# Mutating an antibody Fv against an IrrE N-terminal-like protein

The starting design was an antibody Fv that set both its heavy chain (HC) and light chain (LC) against an IrrE N-terminal-like domain-containing protein from Actinomycetes. All structures and binding effects described here were computed rather than measured.

Target: MLTLKNKGGETVGITLNQLYQIAENAELNIIETPLNDDEMGYYDDSTHTILLDNTLNDRQKKCTLAHELVHAKHHDSNHDKRTEARTIRETANWLIDPLEYATIEQLYEGNGTLMALELDITMQVLDDYQHILASRF

Starting design: VH: EVQLQQSGPELVKPGASVKISCKASGYIITSSNINWVKQSPEKSLEWIGEMIPRDGSTTYNQNFKAKATLTVDQSSSTAYMQLKSLTSEDSAVYYCARKKIRTIGGKQIVENVWGTGTTVTVSS VL: DIQMTQSPASLSASVGATVTITCRTSENKHIVVAWYQQRQGKSPQLLVYANSNLVDGVPSRFSGSGSGTQYSLKINSLQSEDVARYYCQHEFRGPKTFGGGTQLEIK

Predicted structure:
């Protein structure tokens, strides 16, 4: 298995705990609470606060928190289509290492479910990344 | 131990200004937001505003935007609220408060600290 | 601005009873509710944050719940030390509005 953690202590990929640490270092507030409807996360720039739905599993939480951290990095005050599209692309590129992706795609013969599990991401983020790759050609 | 020590009681005349201090100890004041709250003699609580010390941002309750100014002095670890053009309706107890949620080893820890309170009395 | 309508304004109950304090919000999206206890002459103390998370050290007889526009603080097995004033607060983006408060007394 290609992981970001080696026996020598080297880490290549981003973990959920590392994302929490990034938020702490940026002095962002994270509130985990029920969100309505299909919403998994929300960033409010005026208060430097991220909401996460508290029913998310760790994989969903990782991908959602990364998405909201991209909004925070850009100080987004709105969530229009252009802002979301940039955020989606940046999140997928942040969470997926191109070399690891290529290896995992070959290993699992393009099986998306197995690939998402091995890459430790949601199917949505995997789909976003694949869309990015397709658009380069 | 995290503490917020506020300045002592103020007796002031109408039209004057007062500046309330809120000294933080036991943590770095820029590591979390400082909120200010008014408690009337009838015991109602009103949120005045929030200071985000790292980037200097402030958010005010619209009702207090012309009344209050929030500042911070990082070198002294002290937050301030200035109230201007005081009237008898400004007579109240004023609090500073901090809430920080930290995630350490996958466990969330909440730090909620209120200041000791500063009584402002506006006499006619 | 979000409004927080807290009820009842006052409440009297016997030791051992179960009581419920309610906050109704004027909005239903991105609502985050905290609950505070303020004993006579003291600063408010946080009991519950983010709707349902109990602060460490708060007795388990306290609980918070709710969704949409209705949120509640429940106290099981009421004790004499619970005499206090209780407030809800919306604690996400401003204004971080408080409810009007509930004075709890023992019969």

Numbering is sequential along each chain, and residues without an HC or LC label belong to the target. HC Arg54 and HC Arg102 formed salt bridges with Glu27 and Glu24, while HC Thr103 rested on Tyr20. LC Phe92 covered a strand surface made of Tyr42, Asp44, Thr49 and Leu51. Beside it, LC His30 lay against Tyr42 and Leu51 and hydrogen-bonded to Glu39.

## 1. HC Lys100, LC His30 and LC Ile31

Mutating HC lysine 100 to arginine, LC histidine 30 to glycine and LC isoleucine 31 to glycine gave a design that underperformed the start in silico. It could not be placed reliably on the target, so its contacts were unknown. HC Lys100 and LC Ile31 had been peripheral, making the loss of the well-engaged histidine a plausible cause. Adjacent glycines may also have loosened CDR-L1.

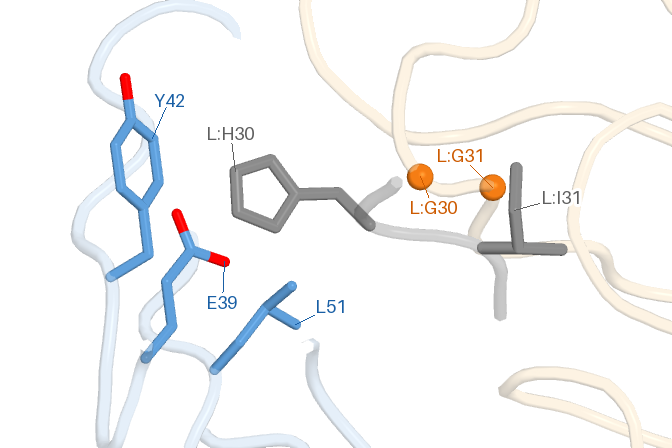
LC histidine 30 and isoleucine 31 to glycine near Glu39, Tyr42 and Leu51, with old side chains gray, new ones orange and target residues blue. In every panel, a dashed line is a polar contact in that particular model; some don't hold up in repeat predictions, and the text doesn't count them.

## 2. HC Ile52

HC isoleucine 52 to tyrosine, in CDR-H2, left predicted affinity about the same. The isoleucine had only grazed Ser46, Thr47 and His48. The tyrosine lay against Thr47 and His48 and hydrogen-bonded to the backbone of Ser46 and Thr47. These added contacts brought no evident benefit, and the start remained the working design.

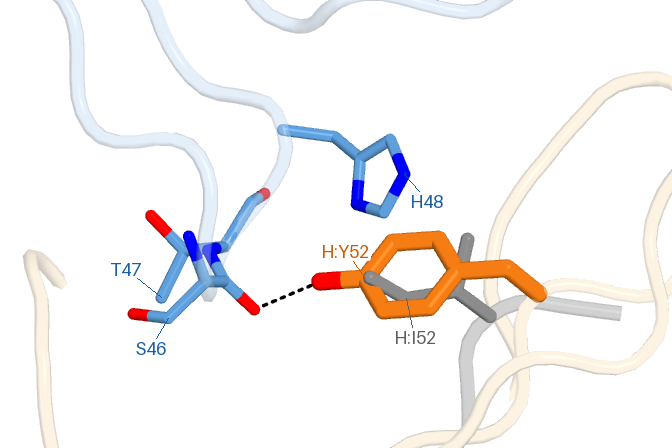
HC isoleucine 52 to tyrosine, with Ser46, Thr47 and His48.

## 3. HC Ile52, HC Arg54 and LC Arg93

HC isoleucine 52 to arginine, HC arginine 54 to serine and LC arginine 93 to isoleucine together came out level with the start in the prediction. HC Arg52 took over the salt bridge to Glu27 and hydrogen-bonded to His48, while HC Ser54 made a hydrogen bond to Glu27. The charge pairing had moved, which may explain the tie. LC Ile93 kept the contact with Asp44 and added Tyr42.

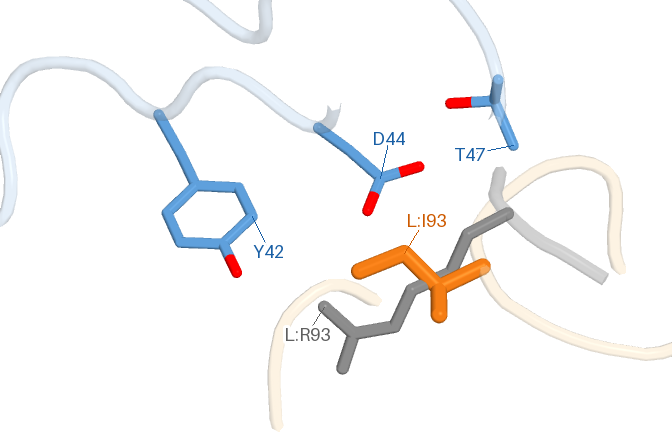
LC arginine 93 to isoleucine, with Tyr42, Asp44 and Thr47.

## 4. HC Asn33

With HC asparagine 33 to histidine, in CDR-H1, the design was predicted to bind better. The asparagine had made only glancing contact with Asn29 and Thr47. The larger ring fitted against Glu27 and His48 and hydrogen-bonded to the Glu27 backbone, suggesting that it filled space while supplying a polar partner. HC Ile52 and HC Arg54 also engaged this region more closely, although LC Asn28 lost its hydrogen bond to Asn36. This became the working design.

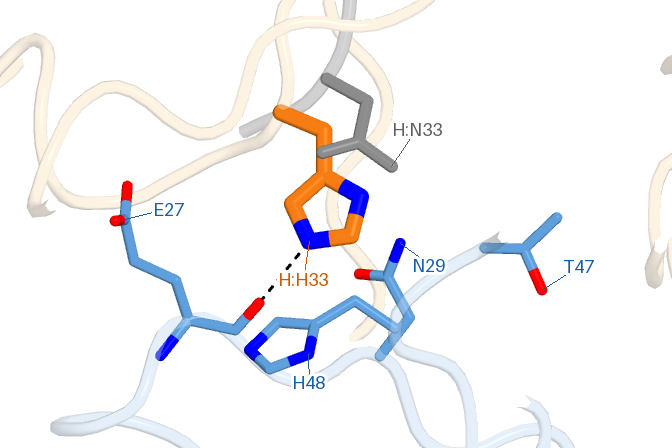
HC asparagine 33 to histidine, with Glu27, Asn29, Thr47 and His48.

## 5. HC Arg54, HC Thr103 and LC Gly94

Predicted affinity was higher after HC arginine 54 to tyrosine, HC threonine 103 to isoleucine and LC glycine 94 to alanine. The tyrosine gave up the Glu27 salt bridge but lay along Asn25, Ala26 and Glu27 at the end of a helix. In this model it also reached the backbone of Met1 and Leu2.

HC Ile103 offered Tyr20 a more hydrophobic partner, and LC Ala94 retained the backbone hydrogen bond to Ser46. Improved packing may have outweighed the lost charge pair, but no mutation could be credited separately. All three entered the working design.

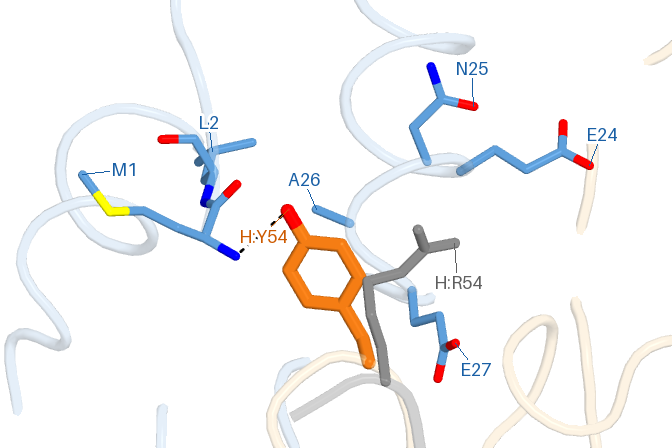
HC arginine 54 to tyrosine, with Met1, Leu2 and Glu24 through Glu27.

## 6. HC Arg102, LC Phe92 and LC Ala94

A design with HC arginine 102 to leucine, LC phenylalanine 92 to leucine and LC alanine 94 to threonine performed much like the working design in silico. HC Leu102 replaced the Glu24 salt bridge with packing. LC Leu92 covered the same strand residues as phenylalanine, suggesting that a sizeable aliphatic group could serve there. LC Thr94 added contact with Ser46, while HC Thr59 lost its hydrogen bond to that residue. None was retained.

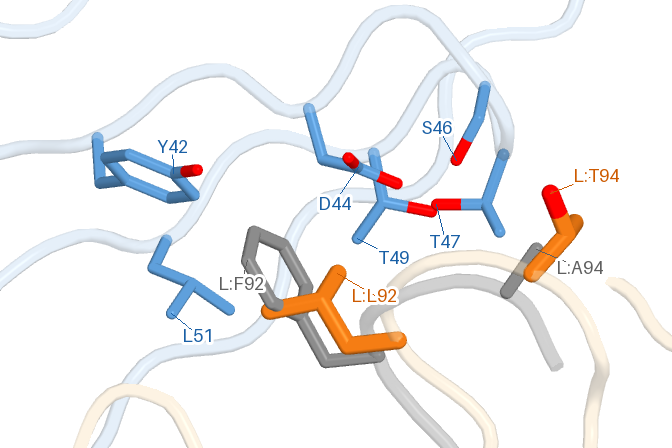
LC phenylalanine 92 to leucine and alanine 94 to threonine, with Tyr42, Asp44, Ser46, Thr47, Thr49 and Leu51.

## 7. HC Ser31, HC Gln108 and LC Phe92

HC serine 31 to glycine, HC glutamine 108 to leucine and LC phenylalanine 92 to threonine came out behind in the prediction. HC position 31 stayed marginal, and HC Leu108 gained packing on Ile30 and Glu32. LC Thr92 still reached Leu51 but left Tyr42, Asp44 and Thr49, probably being too small to span them. The HC Lys100 salt bridge to Glu24 and the HC Ile101 hydrogen bond to Asn29 also disappeared, so the cost may have been shared.

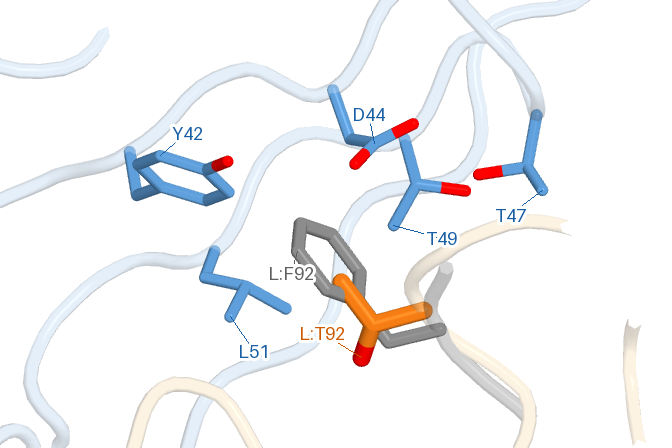
LC phenylalanine 92 to threonine, with Tyr42, Asp44, Thr47, Thr49 and Leu51.

## 8. HC Ile52, HC Lys99 and HC Arg102

The combination of HC isoleucine 52 to tyrosine, HC lysine 99 to leucine and HC arginine 102 to phenylalanine outperformed the working design in silico and replaced it. The tyrosine kept the contact with His48, added Glu27 and hydrogen-bonded to the Ala26 backbone. HC His33 gained a hydrogen bond to the Thr47 backbone.

Tyrosine had faced Ser46 and Thr47 in design 2, where it made no difference, so its value may have depended on its new neighbors. HC Leu99 and HC Phe102 hardly met the target, and the Glu24 salt bridge from HC position 102 was lost. The contacts did not explain any contribution from those two.

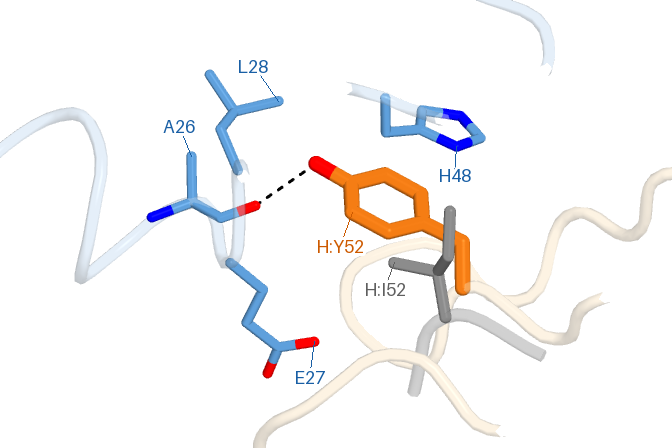
HC isoleucine 52 to tyrosine, with Ala26, Glu27, Leu28 and His48.

## 9. HC unchanged, LC Lys29

LC lysine 29 to aspartate had little effect on predicted affinity. The lysine had only brushed Asn36, and the aspartate made no consistent contact. This CDR-L1 position seemed too peripheral for a charge reversal to matter, and lysine stayed.

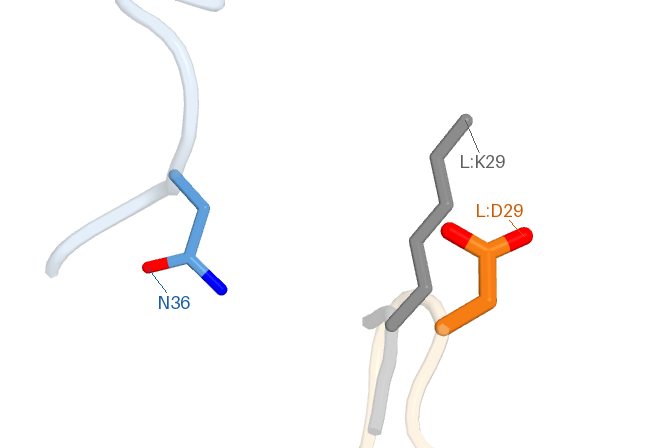
LC lysine 29 to aspartate, with Asn36.

## 10. HC Ile28, HC Tyr54 and HC Ser57

The prediction was essentially unchanged by HC isoleucine 28 to asparagine, HC tyrosine 54 to lysine and HC serine 57 to aspartate. HC position 28 remained off the interface. HC Lys54 still lay along Asn25 and Glu27, and HC Asp57 gained a hydrogen bond to His48. Meanwhile, HC Tyr52 exchanged Ala26 and Glu27 for Ser46 and Thr47. Gains and losses may have balanced, and the working design stood.

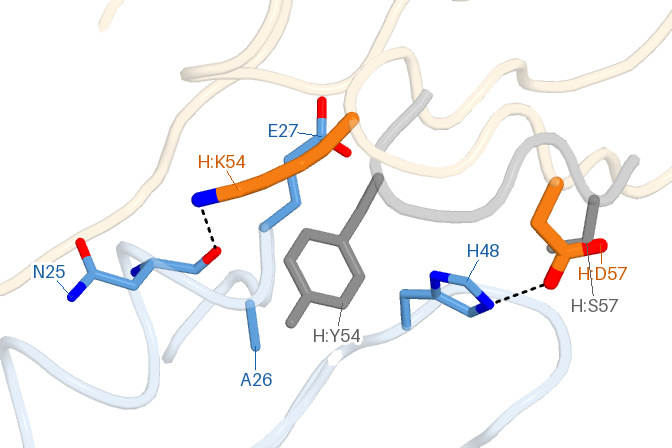
HC tyrosine 54 to lysine and serine 57 to aspartate, with Asn25, Ala26, Glu27 and His48.

## 11. HC Ile28

On its own, HC isoleucine 28 to asparagine was predicted to bind about as well as the working design. Neither side chain held a lasting contact with the target, consistent with an indifferent CDR-H1 position. Isoleucine was kept.

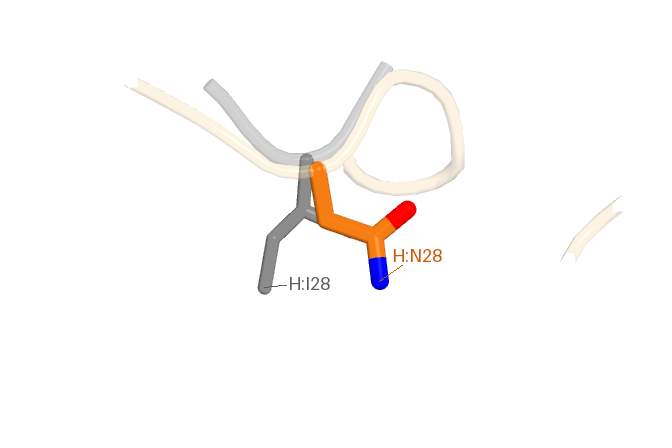
HC isoleucine 28 to asparagine, with no target residue near enough to draw.

## 12. HC Tyr54, LC Phe92 and LC Ala94

After HC tyrosine 54 to methionine, LC phenylalanine 92 to tyrosine and LC alanine 94 to serine, predicted affinity was much lower. The methionine held Glu27 but lost Asn25 and Ala26, and HC Tyr52 again shifted toward Ser46 and Thr47. LC Ser94 preserved the bond to Ser46.

LC Tyr92 kept the strand packing and added hydrogen bonds to the backbone of Tyr42, Asp44 and Thr49. Burying its hydroxyl may have cost more than those bonds returned, but the contacts alone did not explain so large a drop.

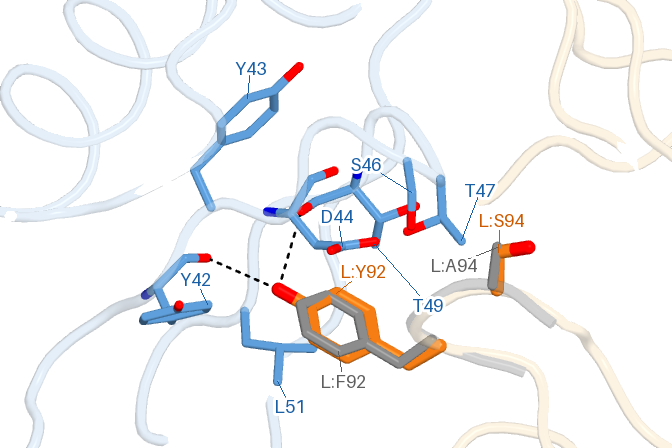
LC phenylalanine 92 to tyrosine and alanine 94 to serine, with Tyr42 through Asp44, Ser46, Thr47, Thr49 and Leu51.

## 13. HC Ile28, HC Tyr54 and LC Lys96

HC isoleucine 28 to asparagine, HC tyrosine 54 to lysine and LC lysine 96 to leucine tied with the working design in silico and were not adopted. HC Lys54 contacted Ala26 and the Asn25 backbone but left Glu27, which gained a possibly compensating salt bridge from HC Lys100. LC Leu96 rested on Thr47 as lysine had, suggesting that this contact needed no charge.

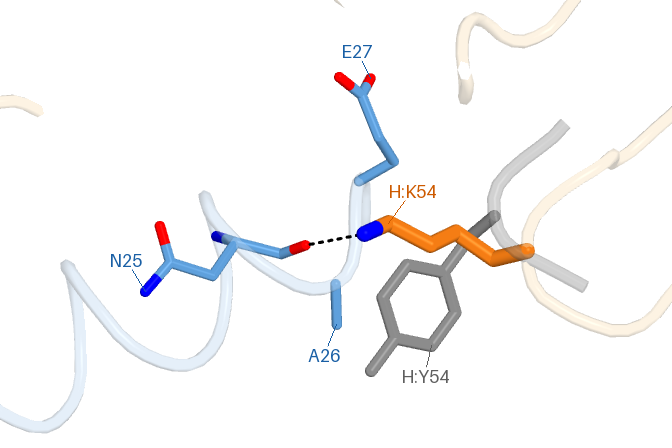
HC tyrosine 54 to lysine, with Asn25, Ala26 and Glu27.

## 14. HC Tyr52

With HC tyrosine 52 to valine, the design was predicted to bind worse. Valine retained His48 but reached neither Glu27 nor the Ala26 backbone, and HC His33 lost its bond to Thr47. This single mutation supported a role for the tyrosine in this background, probably through its reach and its hydroxyl.

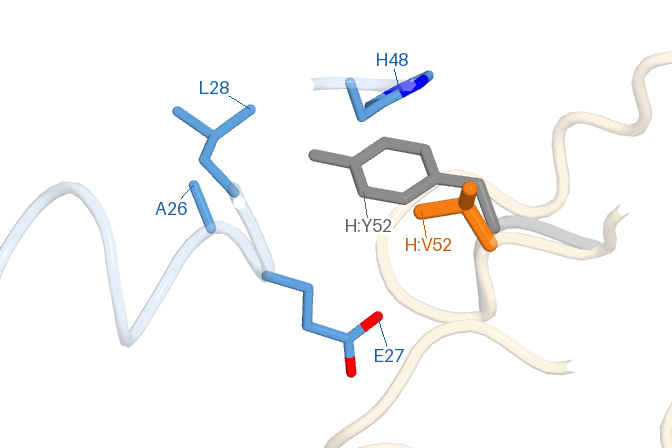
HC tyrosine 52 to valine, with Ala26, Glu27, Leu28 and His48.

## 15. HC Pro53

HC proline 53 to valine came out about even in the prediction. The proline's faint contact with Glu27 vanished, as did the backbone hydrogen bond from HC Tyr54 to Glu27. Neither appeared essential, and proline remained.

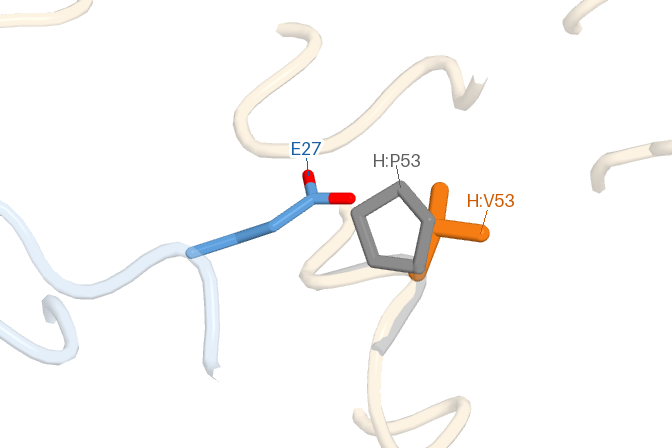
HC proline 53 to valine, with Glu27.

## 16. HC Ile103, LC Ala50 and LC Phe92

A design carrying HC isoleucine 103 to leucine, LC alanine 50 to glutamate and LC phenylalanine 92 to tyrosine fell far behind in the prediction. No dependable binding geometry emerged. HC Ile103 had lain against Tyr20 and Glu32, and LC Ala50 had sat near Ile31 and Thr33, where a larger, charged group might fit poorly. LC Tyr92 was shared with design 12, which cast suspicion on it, though it was never tested alone.

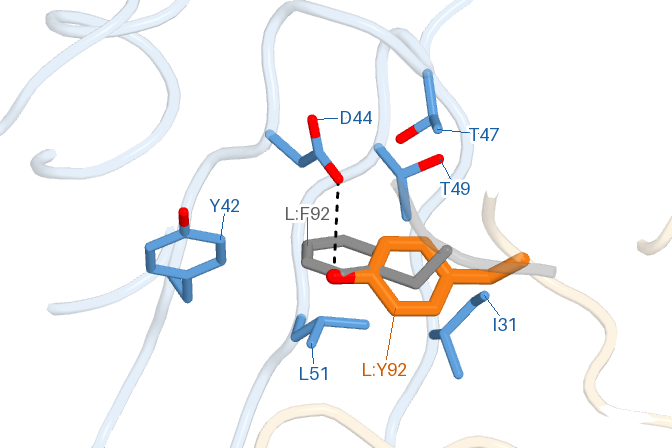
LC phenylalanine 92 to tyrosine, with Ile31, Tyr42, Asp44, Thr47, Thr49 and Leu51.

## The best design and the target's preferences

Design 8 was the best overall, with a confidently modelled interface, and was predicted to bind far better than the start. It carried the new residues HC His33, HC Tyr52, HC Tyr54, HC Leu99, HC Phe102, HC Ile103 and LC Ala94.

Final design: VH: EVQLQQSGPELVKPGASVKISCKASGYIITSSHINWVKQSPEKSLEWIGEMYPYDGSTTYNQNFKAKATLTVDQSSSTAYMQLKSLTSEDSAVYYCARLKIFIIGGKQIVENVWGTGTTVTVSS VL: DIQMTQSPASLSASVGATVTITCRTSENKHIVVAWYQQRQGKSPQLLVYANSNLVDGVPSRFSGSGSGTQYSLKINSLQSEDVARYYCQHEFRAPKTFGGGTQLEIK

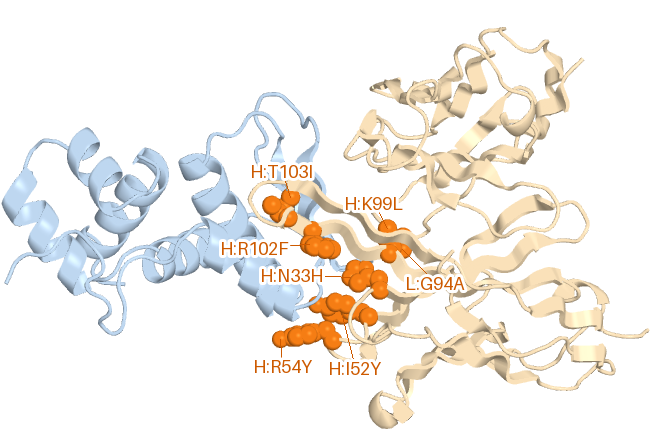
The final complex, with the target pale blue, the binder pale orange and side chains that differ from the start as orange spheres.

Around Ala26, Glu27 and His48, the predictions favored rings that both pack and hydrogen-bond to the target backbone. Histidine at HC 33 had the clearest support, followed by tyrosine at HC 52 once its neighbors had changed. HC 54 accommodated tyrosine or lysine, and the salt bridges of the original HC Arg54 and HC Arg102 were dispensable. In CDR-H3, the favored design paired HC Lys100 with Glu24, bonded the HC Ile101 backbone to the strand at Asn29 and Ile30, and set hydrophobic HC Ile103 on Tyr20.

On the Tyr42 and Leu51 surface, the predictions favored a large nonpolar side chain at LC 92, phenylalanine or possibly leucine, with LC His30 beside it reaching Glu39. They argued against shrinking HC Tyr52 to valine. Less certainly, because other mutations came with them, they disfavored threonine or tyrosine at LC 92 and paired glycines at LC 30 and 31.